# Fitting a minibinder to a bacterial Bro-N domain-containing protein

The binder covers a mostly helical surface toward the C-terminal end of its target, a bacterial Bro-N domain-containing protein. Aromatic and small nonpolar side chains lie there among charged ones, facing the first helix of the 83-residue binder.

Target sequence: MSESTKVAVFENKQIRKTIHNGEWWFVINDVIQALTDSADPAQYFKRMKSRDFELKKLIEQGGVQFVPPLRLDVDTAGGRQKVYNWNAEGIFRRIQSIPSLKAESFKPWLAKVLRQIHALSFERAEVLYD

Starting binder: SEREKALLEYKYKIAQADTYLYLSEYEGLKNRIAKLEKKVKEEGGSEEDEAEIARLKALAEEASKKKEAAEKEMEERNRRRRQ

The predicted pose of the binder on its target:
Amino acid sequence: MSESTKVAVFENKQIRKTIHNGEWWFVINDVIQALTDSADPAQYFKRMKSRDFELKKLIEQGGVQFVPPLRLDVDTAGGRQKVYNWNAEGIFRRIQSIPSLKAESFKPWLAKVLRQIHALSFERAEVLYD
Amino acid sequence: SEREKALLEYKYKIAQADTYLYLSEYEGLKNRIAKLEKKVKEEGGSEEDEAEIARLKALAEEASKKKEAAEKEMEERNRRRRQ
């Protein structure tokens, strides 16, 4: 079941996101463009993806399930299309290797956004079920 | 119950976000230290550069402690949500 497309704003750059299996997923090309201003985000993604084998090994040794990038339905200028997304953990684990001043501000920004979203969900669940 | 399961899940996700926040702070400090240490090694450093390295190292140690505490909280929340 496809979900509506929402937007998060990082330093005036829009990053599309959608909910999948109760979790927020973010459009990979938007993340890469926000962090690197790359003219070819697909090629940048390919380079990051080549490291997934080692990342999977490291993450699962730590008892955390590795989640690969997923193609999810997202609104685009050309209509609704399946594009690659990362969940939040996938972003945090992968962007640590990006040598960018924007990556240093992006990580705490994303952590705070997610914390606020889940804190609000907790408060609403507490109220509705009391 | 569904309520109890949902509350446990959100608590876990909040702890996870805190872990990412403190990890990000720690790594940012480590990167700043490495950059300044490289400058000192390659170009010679001032007394101000050495003082700044020491200050950043103290902040990184504090951030490392916060990160470790957040990781322990995340692990505890993960155990509780899986029960």
């Amino acid at each position: 079941m496809s979900e509506s497309t929402k937007v998060a704003v990082f330093e005036n750059k829009q990053i599309r996101k959608t909910i999948h299996n109760g979790e927020w997923w973010f459009v990979i090309n938007d993340v890469i463009q926000a962090l690197t201003d790359s003219a070819d985000p697909a090629q940048y993604f390919k380079r990051m993806k080549s490291r997934d084998f080692e990342l999977k090994k490291l993450i699962e040794q730590g008892g955390v399930q590795f989640v690969p990038p997923l193609r999810l339905d997202v609104d685009t200028a050309g209509g609704r299309q399946k594009v690659y997304n990362w969940n939040a953990e996938g972003i945090f684990r992968r962007i640590q290797s990006i040598p960018s001043l924007k990556a240093e501000s992006f990580k705490p920004w994303l952590a705070k956004v997610l914390r606020q979203i889940h804190a609000l969900s907790f408060e609403r669940a507490e109220v509705l079920y009391d | 119950s569904e309520r109890e399961k949902a509350l446990l899940e959100y608590k876990y996700k909040i702890a996870q976000a805190d872990t990412y926040l403190y990890l990000s702070e720690y790594e940012g400090l480590k990167n700043r230290i490495a950059k300044l240490e490289k400058k000192v090694k390659e170009e010679g450093g001032s007394e101000e550069d050495e003082a700044e390295i020491a200050r950043l190292k103290a902040l990184a140690e504090e951030a490392s402690k916060k990160k470790e505490a957040a990781e322990k909280e995340m692990e505890e929340r993960n155990r509780r949500r899986r029960q």

All structures and outcomes here come from computational prediction, and none from measurement. Every replacement is made in the binder, and each trial is compared with the best design so far.

## 1. L7Q

Problem: Does L7Q reduce the binder's predicted hold on the target?

Solution: No, the modelled hold becomes far firmer, and Gln7 is kept. The binder's Leu7 lies against target Phe122, Ala125 and Glu126, whereas Gln7 retains only Phe122. The binder also shifts: its Glu2 takes over from Arg3 on target Tyr129, Ala6 replaces Lys11 on Phe122, and Tyr10 trades Ser121 for His118. This reseating may matter more than glutamine's own contact.

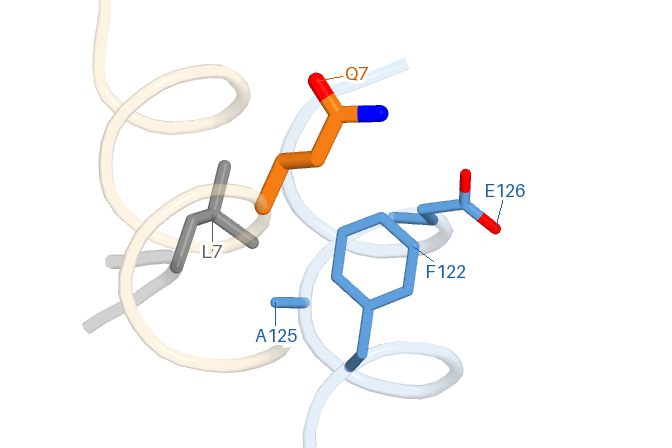
L7Q near target Phe122, Ala125 and Glu126, with the old side chain gray, the new one orange and target residues blue. Here and below, any dashes link polar atoms that lie close in one sampled model; some don't hold up in repeat predictions, and the text doesn't count them.

## 2. E25Q

Problem: Is the binder predicted to be worse after E25Q?

Solution: No, it is predicted to bind better, and Gln25 stays. Glu25 grazes target Lys107, while Gln25 brushes Glu104, Lys107 and Pro108. Such light contacts explain little, though removing a negative charge near Glu104 may help.

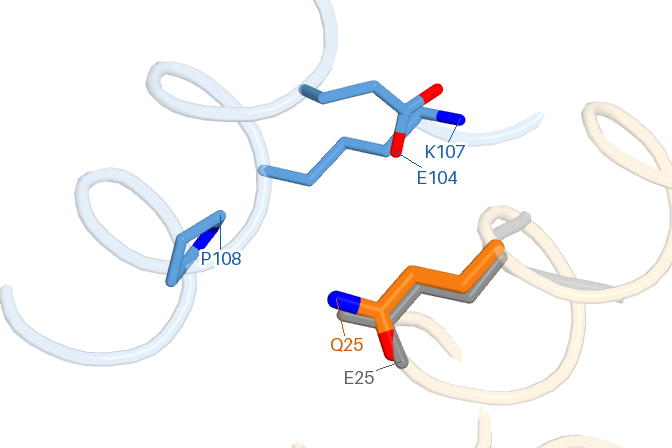
E25Q beside target Glu104, Lys107 and Pro108.

## 3. Q7L + Y10L

Problem: Following Q7L + Y10L, how does predicted binding compare?

Solution: It is worse, so both are dropped. Leu7 adds target Ala125 to its Phe122 contact. Leu10 keeps the tyrosine's contacts with target His118 and Phe122 but swaps Ala119 for Ser121. Either undoing the first replacement or losing the aromatic ring could be responsible.

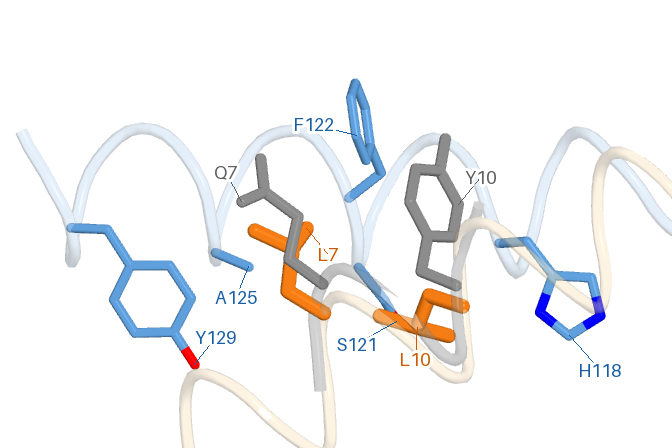
Q7L + Y10L near target His118, Ser121, Phe122 and Ala125, with the old binder laid onto the new pose.

## 4. L21R

Problem: How is predicted binding affected by L21R?

Solution: Very negatively, and Leu21 stays. The leucine nestles among target Phe92, Lys107, Pro108 and Ala111. Arginine loses Lys107 and brings its positive charge close to target Arg115, so repulsion probably compounds a poorer fit.

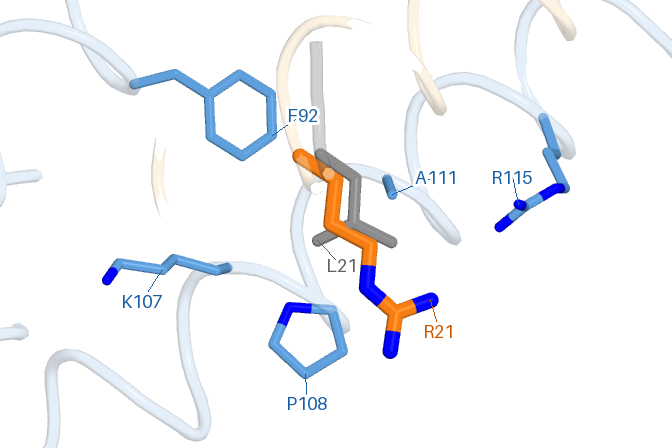
L21R among target Phe92, Lys107, Pro108, Ala111 and Arg115.

## 5. A6L + K13L

Problem: Does A6L + K13L compromise predicted recognition of the target?

Solution: No, it is about the same, and neither is adopted. Ala6 touches target Phe122, and Leu6 reaches Ala125 and Tyr129 too. Leu13 rests on target His118 as Lys13 does, joined by the binder's Ile14. Extra nonpolar contact brings no evident net gain here.

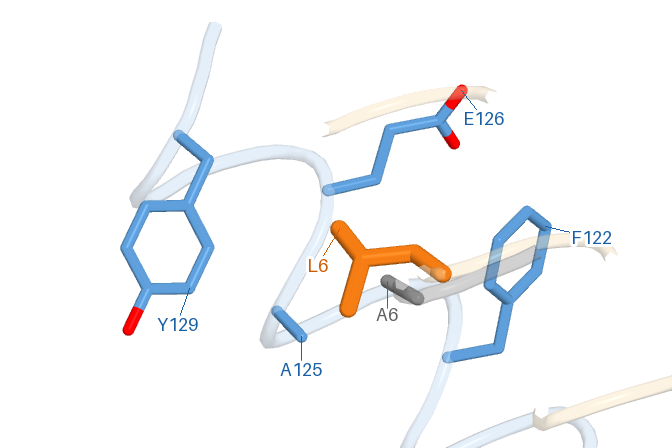
A6L near target Phe122, Ala125 and Tyr129.

## 6. L21R + S24T

Problem: How does L21R + S24T alter predicted recognition?

Solution: It worsens greatly, and the pair is discarded. Before the change, the binder's Ser24 lies against target Phe92 and Lys107 and hydrogen-bonds to Gln96 and the Phe92 backbone. The variant cannot be placed reliably, so its contacts are unknown. L21R alone is already costly, leaving threonine's effect unresolved.

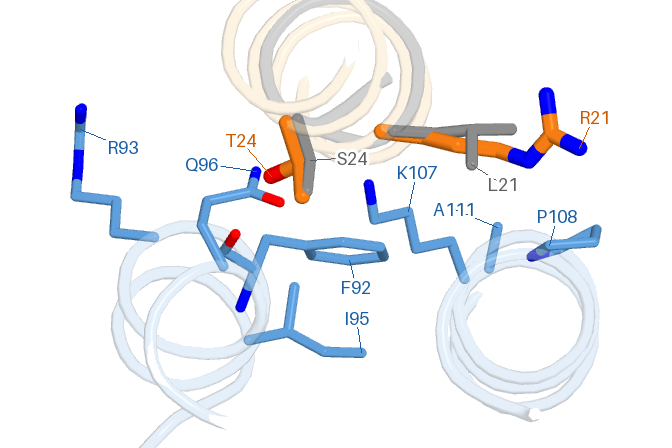
L21R + S24T laid onto the earlier design's pose, near target Phe92, Gln96, Lys107 and Ala111.

## 7. S24H + E27Y

Problem: Does S24H + E27Y loosen the predicted hold?

Solution: Yes, sharply, and neither is retained. His24 preserves the hydrogen bonds involving backbone atoms, but loses serine's side-chain bond to target Gln96 and leans on Arg93 instead of Lys107. Tyr27, like Glu27, only skims Gln96. Histidine may be too bulky, though the paired test cannot establish that.

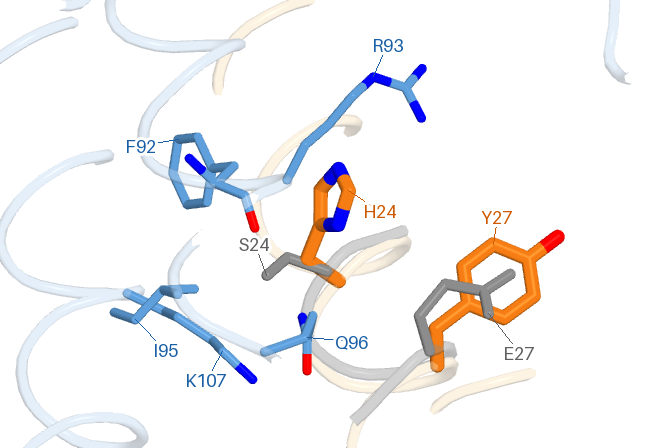
S24H + E27Y near target Phe92, Arg93, Gln96 and Lys107.

## 8. L21W + N31S

Problem: Is this a worse binder in the model after L21W + N31S?

Solution: Yes, far worse, so both are set aside. No dependable pose emerges. Tryptophan may overfill leucine's place between target Phe92 and Ala111, whereas Asn31 has only a faint contact with target Gln96 to lose. This trial cannot separate the two.

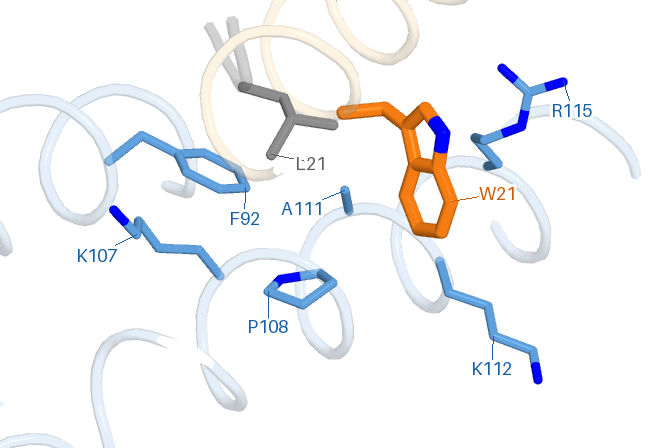
L21W among target Phe92, Lys107, Pro108 and Ala111.

## 9. L21V

Problem: How does the binder compare following L21V?

Solution: It is predicted to bind far worse, and leucine remains. Val21 touches target Phe92 but no longer Lys107, Pro108 or Ala111. The binder's Ser24 also gains a hydrogen bond to Lys107 and loses its backbone bond to Gln96. Nonpolar character alone seems insufficient without leucine's reach and shape.

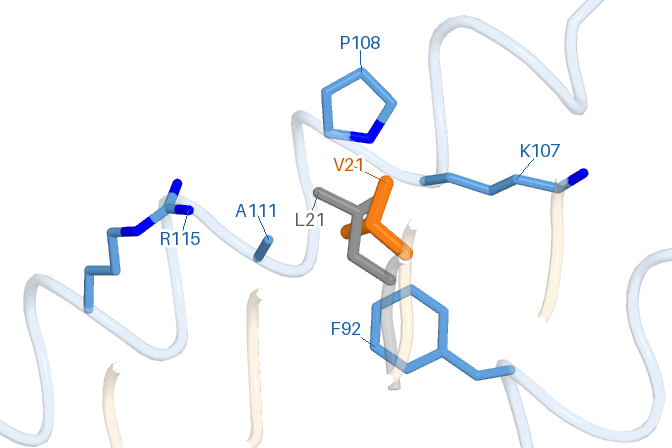
L21V near target Phe92, Lys107, Pro108 and Ala111.

## 10. E2D

Problem: How is computed binding affected by E2D?

Solution: It isn't, really, and Glu2 stays. Both acidic side chains rest against target Tyr129, suggesting that this contact at the helix tip tolerates shortening.

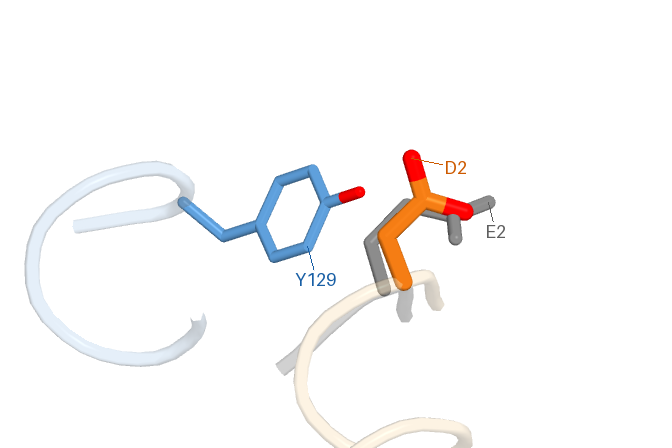
E2D beside target Tyr129.

## 11. N31R

Problem: Does N31R compromise modelled recognition?

Solution: No, it is essentially unaffected, and Asn31 remains. Asparagine hardly meets target Gln96, while arginine lies against it and hydrogen-bonds to its backbone. The cost of ordering a long, flexible side chain may offset that bond.

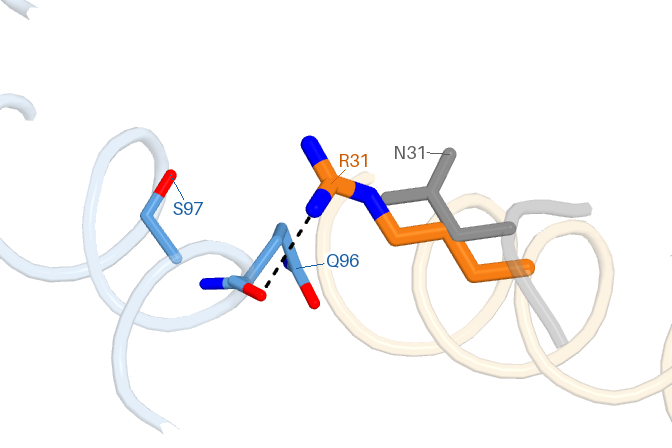
N31R near target Gln96 and Ser97.

## 12. Q25R

Problem: How does Q25R alter predicted recognition?

Solution: It worsens, so Gln25 is retained. Both side chains only brush target Glu104, Lys107 and Pro108, so the contacts offer no explanation. With opposite charges nearby on the target, a neutral residue may suit better than either glutamate or arginine.

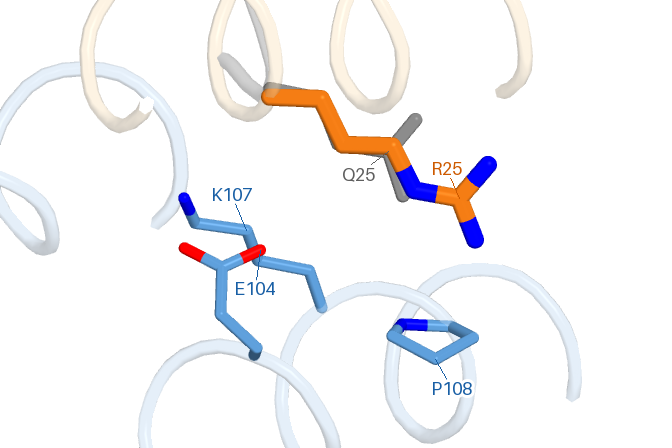
Q25R beside target Glu104, Lys107 and Pro108.

## 13. Y10V

Problem: Does Y10V reduce the predicted hold?

Solution: Yes, it does, and Tyr10 stays. Valine keeps target His118 and Phe122 but loses Ala119. Tyrosine's broad ring probably covers this patch more fully than a short aliphatic side chain can.

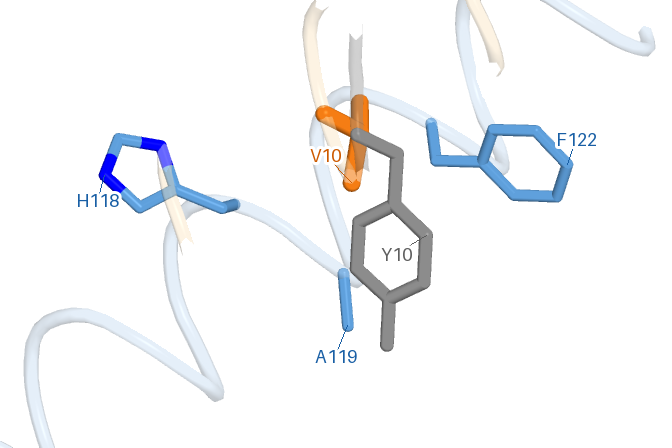
Y10V against target His118, Ala119 and Phe122.

## 14. Q7L + Y10E

Problem: Is the binder expected to be worse after Q7L + Y10E?

Solution: Yes, it is predicted to bind worse, and neither is kept. Leu7 adds target Glu126 to Phe122. Glu10 hydrogen-bonds to target His118 and touches Ser121 and Phe122, but loses Ala119, while the binder's Glu2 leaves Tyr129. The cause is not isolated, although every replacement of Tyr10 gives up Ala119.

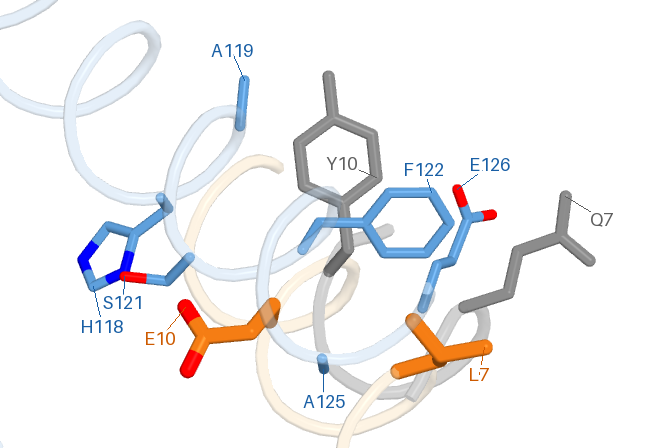
Q7L + Y10E near target His118, Ala119, Ser121, Phe122 and Glu126.

## 15. Y20W + R80E

Problem: Following Y20W + R80E, how does predicted binding compare?

Solution: It is better, and both are carried forward. Tyr20 sits on target Glu89 and Phe92, and the larger Trp20 extends to Ala88 and Leu114. The binder's Ile14 also gains target His118. Position 80, on the second helix, makes no lasting target contact with either side chain. Wider aromatic packing is a plausible explanation, but neither replacement is tested alone.

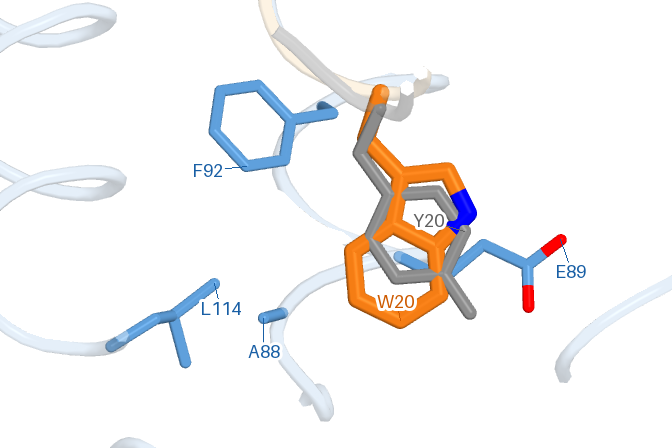
Y20W against target Ala88, Glu89, Phe92 and Leu114.

## 16. N31S

Problem: How is predicted binding affected by N31S?

Solution: Hardly at all, and Asn31 stays. Serine gives up asparagine's faint contact with target Gln96, which appears dispensable. This points toward L21W as the trouble in trial 8, although the background now differs.

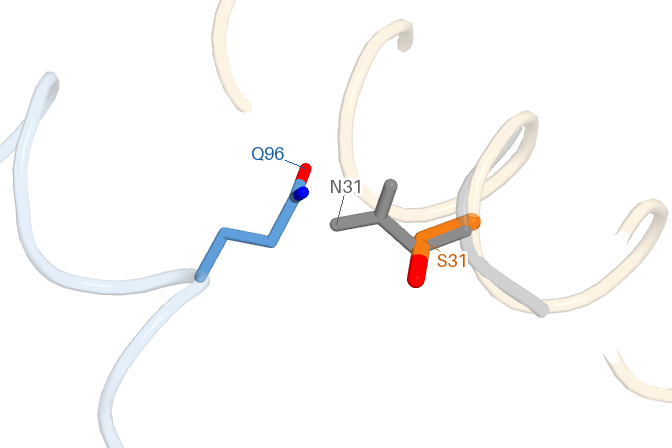
N31S near target Gln96.

## 17. E2V + Q25I

Problem: Does E2V + Q25I compromise predicted recognition?

Solution: No, it is about the same, and neither is adopted. Val2 meets target Tyr129 as Glu2 does. Ile25 still skims target Glu104 and Lys107 but leaves Pro108. The result fits the idea that neutrality matters more than shape at position 25.

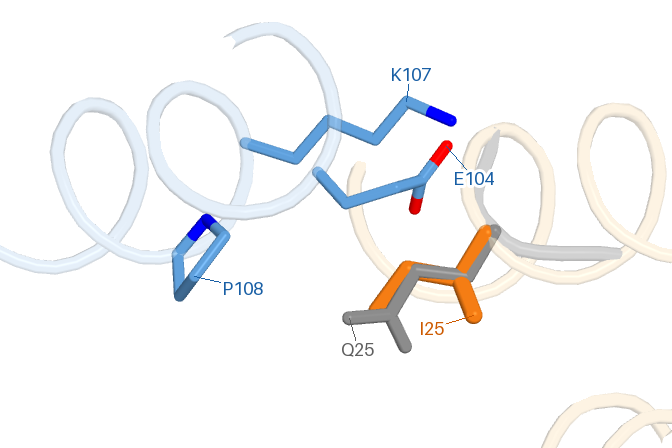
Q25I near target Glu104, Lys107 and Pro108.

## What this target wants from a binder

The best design overall comes from trial 15 and carries L7Q + Y20W + E25Q + R80E. It is predicted to bind far better than the start, with a confidently modelled interface.

Final binder: SEREKAQLEYKYKIAQADTWLYLSQYEGLKNRIAKLEKKVKEEGGSEEDEAEIARLKALAEEASKKKEAAEKEMEERNRERRQ

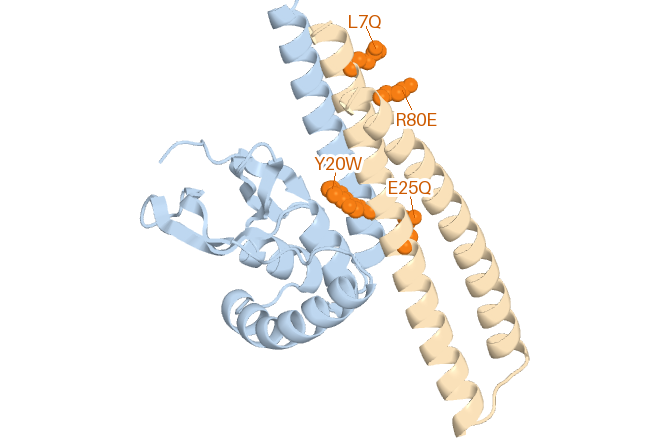
The final complex, with the target pale blue, the binder pale orange and side chains that differ from the start as orange spheres.

The predictions favor a helix with Leu21 fitted among target Phe92, Lys107, Pro108 and Ala111, and Tyr10 spread over target His118, Ala119 and Phe122. They also favor glutamine over leucine at binder position 7 and an uncharged side chain at 25. With less certainty, because the tests are paired, they support the large Trp20 and the small, hydrogen-bonding Ser24 beside target Phe92.

The final model also has salt bridges from binder Arg3 to target Glu126 and from binder Asp18 to target Arg115, with the binder's Ile14 and Ala17 packed along the same target helix. None of these binder residues is varied.

Binder positions 2 and 31 appear tolerant, and added contact at 6 or 31 shows no clear benefit. The predictions argue against arginine, valine and probably tryptophan at 21, against giving up the ring at 10, and against glutamate or arginine at 25.